Recognition of an IS200-like transposase domain by a minibinder

An arginine stood on a helix of the target, a bacterial transposase IS200-like domain-containing protein, offering a long stem for packing and a charged tip for hydrogen bonds. Nearby lay phenylalanines and small glycines, and across this surface sat a 94-residue minibinder. All structures and binding outcomes described here were computed, not measured.

Target sequence: MIDRIYCHIVWTTRRREALIDASLARFLCGFFRGIASQEAARILEIGMVRTHVHVLARIRPTTNVSRLLQRLKGGSAAIAGKEHRAAAGVPLKWAKGYSIHSVGVRNVAAARAYLRDQPMHHPDQVITGWEGDSPEYEAGGADEWRSEGRRRI

Starting binder: QNDEELARLSPEQRELYERLRDAFERGASDEEIQAIFDEILALARRKGISPRDFRFLKALFNLLIDASEAADDEARFNRYTAMLAQLFYVAFAN

The binder's fourth helix faced target Gln38, Arg67 and Arg71, the arginine in question, while its fifth covered target Phe27 and Phe31. Each candidate was made from, and compared with, the parent sequence, meaning the best design up to that point.

The Phe77Thr and Phe92Asn candidate was set against the parent sequence, and its predicted binding was far inferior. On the binder's fifth helix, Phe77 had rested against target Gln70 and Arg71, and Phe92 against target Gly30. The candidate could not be placed reliably. Smaller, polar side chains probably gave up useful packing, though neither mutation could be blamed alone.

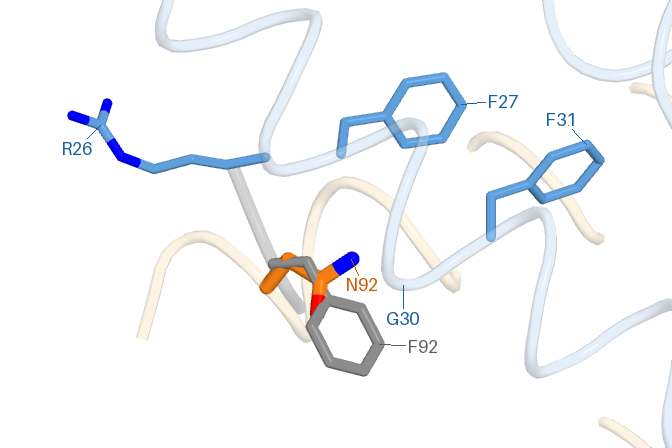
Phe92Asn overlaid on the parent pose near target Phe27 and Gly30, with the old side chain gray, the new one orange and target residues blue. Only one of the repeated predictions is pictured each time, with dashes for its possible hydrogen bonds; a bond that most other predictions lack is treated as absent in the text.

With Lys58Asn and Ala85Leu applied, binding was predicted to be greatly reduced. Binder Lys58, on the fourth helix, had only grazed target Gln38, whereas binder Ala85, on the fifth, had nestled against target Phe31 and Gly75. No dependable complex emerged. A glycine lets a neighbouring helix approach closely, so leucine may have lacked room.

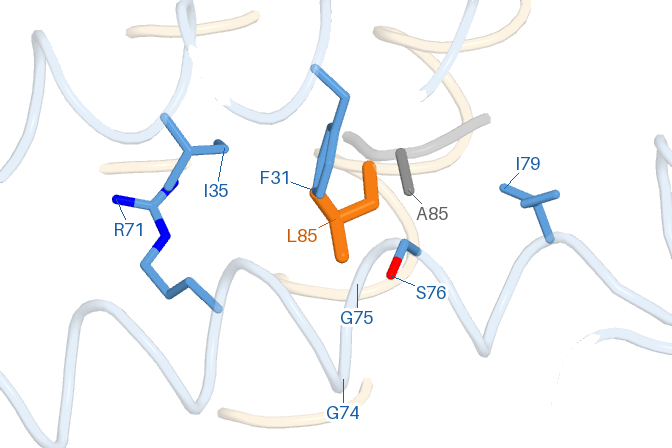
Ala85Leu overlaid on the parent pose near target Phe31, Gly74 and Gly75.

Checked in silico, Arg45Asp with Tyr89Ile looked like a major downgrade. Arg45, on the binder's third helix, had formed a salt bridge with target Glu83. Binder Tyr89 had lain among target Phe27, Ile79, Glu83 and His84, hydrogen bonding to the histidine. The new pose was uncertain, but charge repulsion and loss of the phenol ring were both plausible costs.

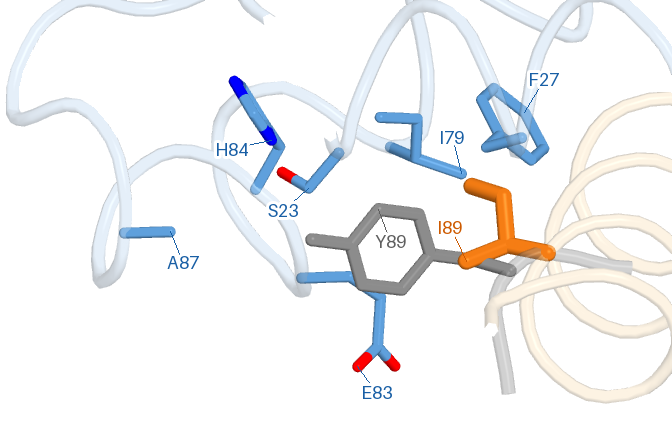
Tyr89Ile overlaid on the parent pose near target Phe27, Ile79, Glu83 and His84.

The modelled affinity of the Ala82Ile and Ala85Tyr candidate came out behind that of the parent sequence. Binder Ala82 had scarcely reached target Ala78, and the candidate had no trustworthy placement. Tyrosine may have crowded target Phe31 and Gly75, although this pair fared less badly than the one containing leucine, so bulk alone did not explain the losses.

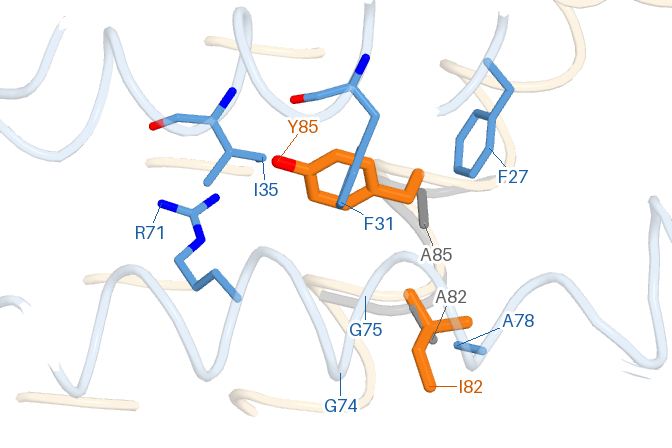
Ala85Tyr and Ala82Ile overlaid on the parent pose near target Phe31, Gly75 and Ala78.

In this binder, Phe92Leu greatly boosted predicted binding. Leucine kept the contact with target Gly30 and also reached Phe27. Elsewhere, binder Asn78 gained a hydrogen bond to target Gln70, binder Phe88 traded target Phe27 and Gly30 for Ile35, and binder Leu84 lost its packing against that isoleucine. The branched side chain perhaps let the helix settle more comfortably. This candidate became the parent sequence.

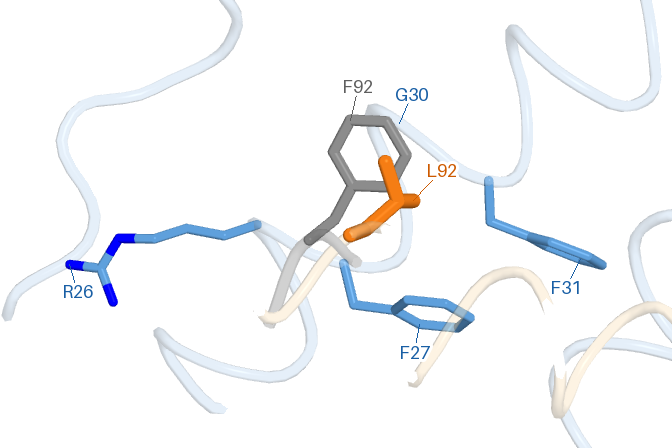
Phe92Leu beside target Arg26, Phe27, Gly30 and Phe31.

Of the two, the new parent sequence and the Ile65Tyr candidate, the better predicted binder was by far the parent. Ile65, on the binder's fourth helix, had only brushed target Arg67 and Arg71, which hardly explained so large a loss. With no reliable pose to inspect, crowding by the ring remained a guess.

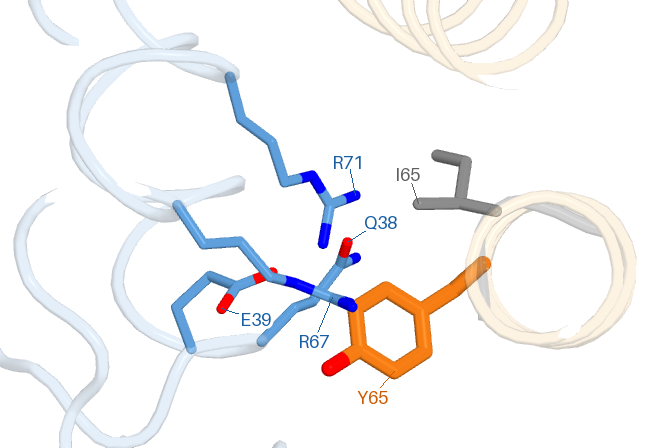
Ile65Tyr overlaid on the parent pose near target Gln38, Arg67 and Arg71.

The Gln86Arg candidate was set against the parent sequence, and its computed binding was essentially indistinguishable. Gln86, on the binder's fifth helix, had hydrogen bonded to target Glu83. Arginine made a salt bridge there but also approached the positive charge of target Lys82, and the effects may have cancelled. Binder Lys58 gained packing against target Gln38, while binder Phe88 lost target Ile35. The mutation was not kept.

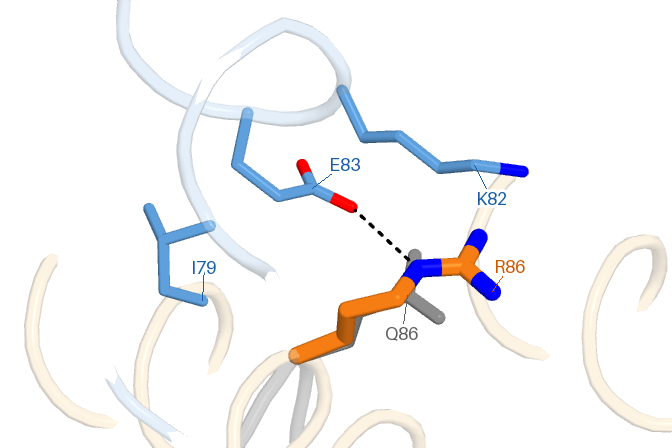
Gln86Arg beside target Ile79, Lys82 and Glu83.

With Gln86Ile applied, modelled binding was sharply reduced. The candidate found no convincing pose. Unlike glutamine or arginine, isoleucine has no side-chain donor for target Glu83, which suggested that this charged patch needed a polar partner.

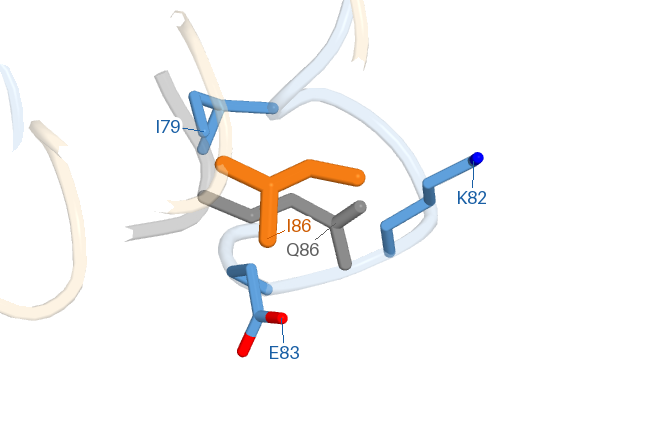
Gln86Ile overlaid on the parent pose near target Ile79, Lys82 and Glu83.

Checked in silico, Lys58Asn with Ile65Tyr looked like a steep downgrade. Both original side chains had made only glancing contact, the lysine with target Gln38 and the isoleucine with target Arg67 and Arg71. The new contacts could not be established. Since Ile65Tyr had been very costly alone, the pair revealed little about Lys58Asn.

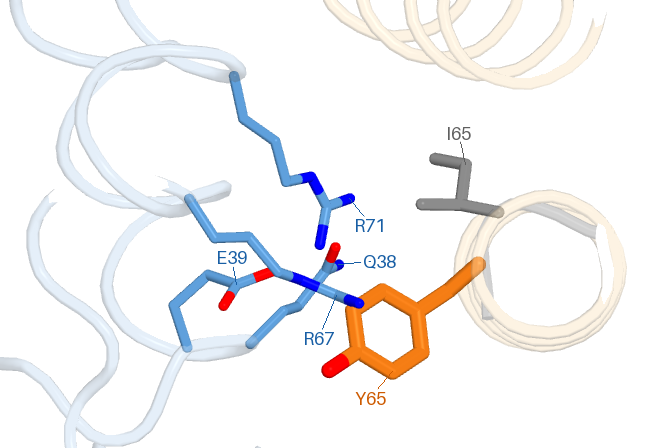
Ile65Tyr overlaid on the parent pose near target Gln38, Glu39, Arg67 and Arg71.

The predicted affinity of the Asp66Asn and Ala85Lys candidate came out far behind that of the parent sequence. Asp66, on the binder's fourth helix, had paired with the charge of target Arg67, and binder Ala85 had fitted against target Phe31, Gly75 and Ile79. No clear arrangement replaced this. Neutralizing the aspartate, forcing a charge into a tight nonpolar spot, or both could have been responsible.

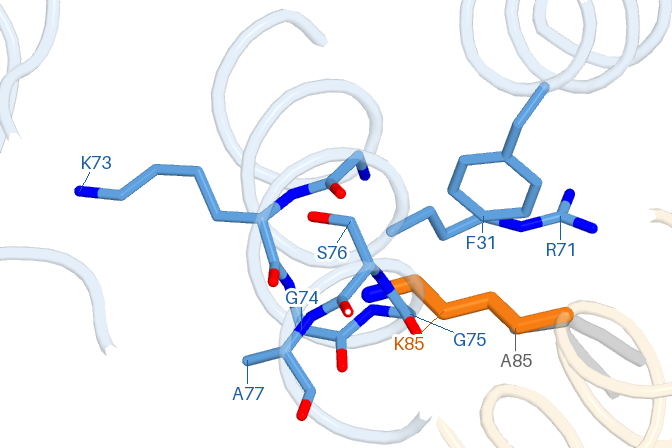
Ala85Lys overlaid on the parent pose near target Phe31, Arg71 and Gly75.

In this binder, Leu92Arg reduced predicted binding. Arginine still leaned on target Phe27, but it lost Gly30 and formed a salt bridge with target Glu83, with the binder in a different pose. The new ion pair apparently did not make up for the nonpolar fit it displaced.

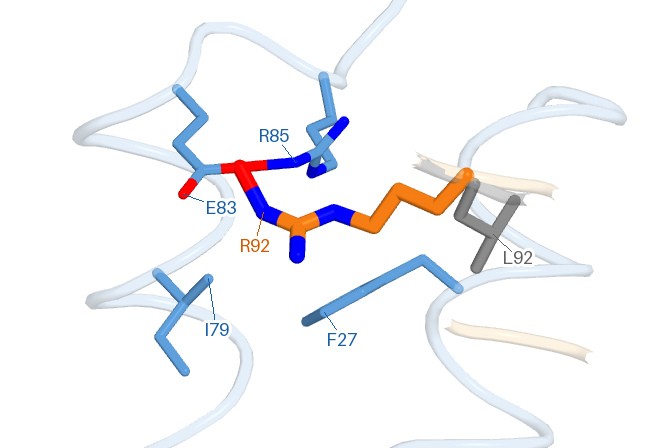
Leu92Arg near target Phe27, Ile79 and Glu83, with the old binder overlaid on the new pose.

Between the parent sequence and the Phe77Trp and Leu92Asp candidate, the better computed binder was the parent, by a wide margin. Binder Phe77 had lain against target Arg67, Gln70 and Arg71, and binder Leu92 against target Phe27 and Gly30. The candidate's placement was unresolved. Tryptophan may have been too large, or aspartate ill suited to a nonpolar surface.

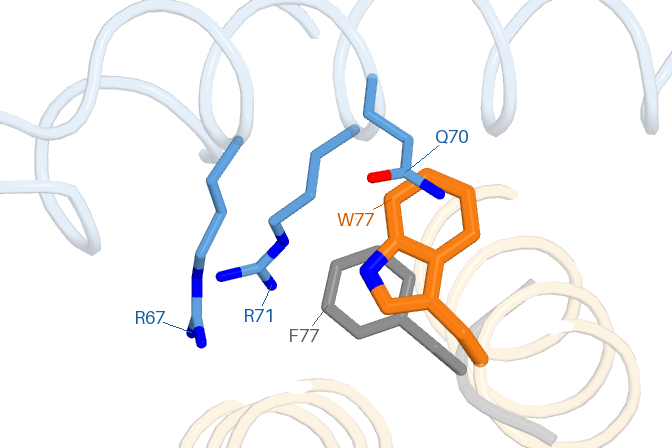
Phe77Trp overlaid on the parent pose near target Arg67, Gln70 and Arg71.

The Ile65Ser and Tyr89Gln candidate was set against the parent sequence, and its predicted binding was much inferior. Binder Ile65 had made only light contact, but binder Tyr89 had combined ring packing with hydrogen bonds to target His84 and the Glu83 backbone. No secure pose resulted. Glutamine probably could not replace the ring, though serine may also have contributed.

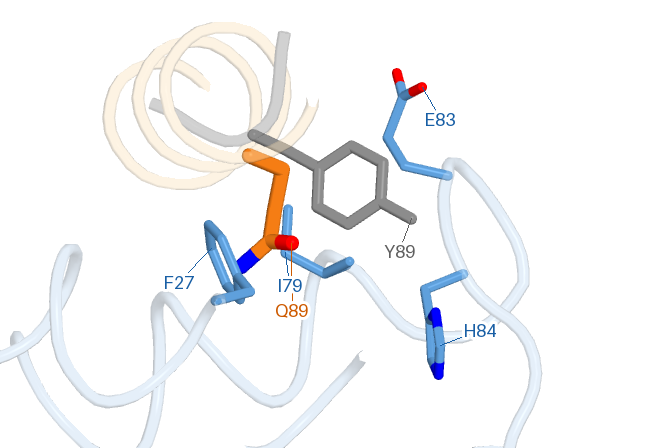
Tyr89Gln overlaid on the parent pose near target Phe27, Ile79, Glu83 and His84.

With Phe77Ser and Leu84Ile applied, binding was expected to be greatly reduced. Leu84, on the binder's fifth helix, had merely skimmed target Ile35, Gln38 and Arg71. Losing the phenyl ring beside target Arg67, Gln70 and Arg71 seemed the likelier cause, but the mutations were not separated and the new pose was unreliable.

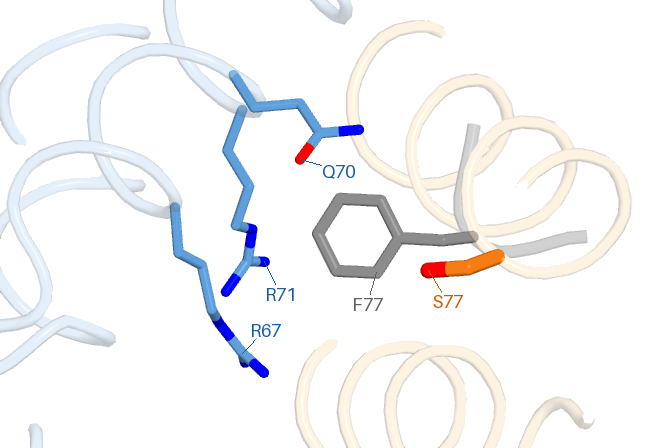
Phe77Ser overlaid on the parent pose near target Arg67, Gln70 and Arg71.

Checked in silico, Thr81Asn with Leu92Phe looked like an upgrade. Thr81, on the binder's fifth helix, had simply rested on target Arg71. Asparagine, whose amide can both donate and accept, kept that contact and hydrogen bonded to the arginine's backbone and side chain. The pose shifted, and binder Phe92 met target Gly30, Tyr137 and Gly140 while leaving Phe27. Binder Ala85 and Phe88 picked up target Phe27, with Phe88 releasing target Ile35, and binder Lys58 hydrogen bonded to the backbone of target Gly140. Both mutations were kept.

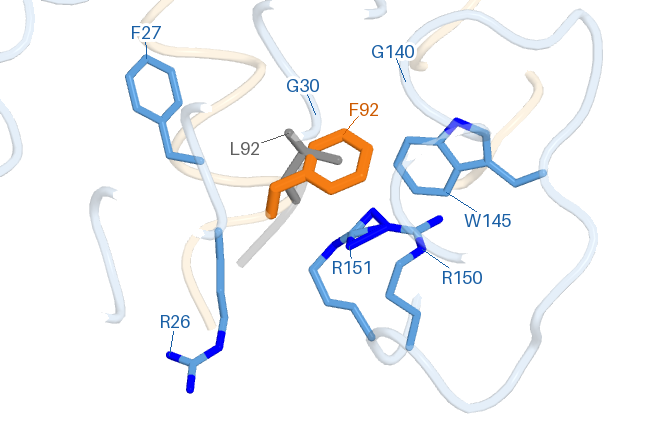
Leu92Phe near target Phe27, Gly30 and Gly140, with the old binder overlaid on the new pose.

That candidate was the best design overall: QNDEELARLSPEQRELYERLRDAFERGASDEEIQAIFDEILALARRKGISPRDFRFLKALFNLLIDASEAADDEARFNRYNAMLAQLFYVAFAN

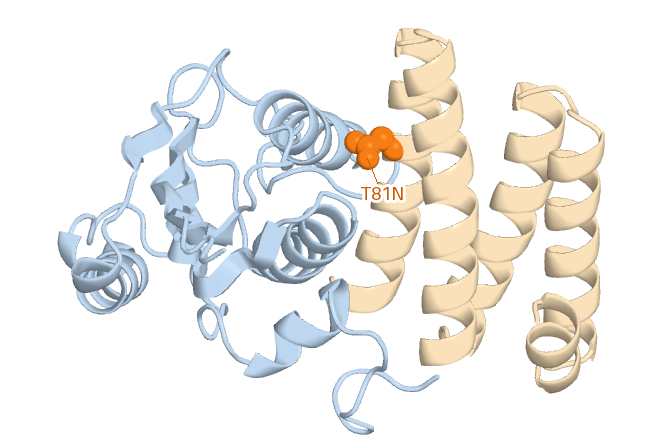
The final complex, with the target pale blue, the binder pale orange and the side chain changed from the start, Thr81Asn, as orange spheres.

Because Leu92Phe restored the original residue, the final binder differed from the start only by Thr81Asn. Its interface was modelled with confidence and its predicted binding was far better than the start's, a gain therefore attributable to that mutation. Leu92 was never tested alongside Asn81.

The predictions favored a binder with asparagine at position 81 to engage target Arg71, and a nonpolar leucine or phenylalanine at 92 over target Gly30. Binder position 86 did best with a hydrogen bond donor for target Glu83, either glutamine or arginine. Paired mutations suggested, less firmly, keeping the binder's small Ala85, its aromatic Phe77 and Tyr89, and its Arg45 and Asp66 opposite target Glu83 and Arg67. Binder Phe88 packed broadly but was never varied. The predictions argued against tyrosine at binder position 65, isoleucine at 86 and charge at 92, and probably against bulky side chains at 85.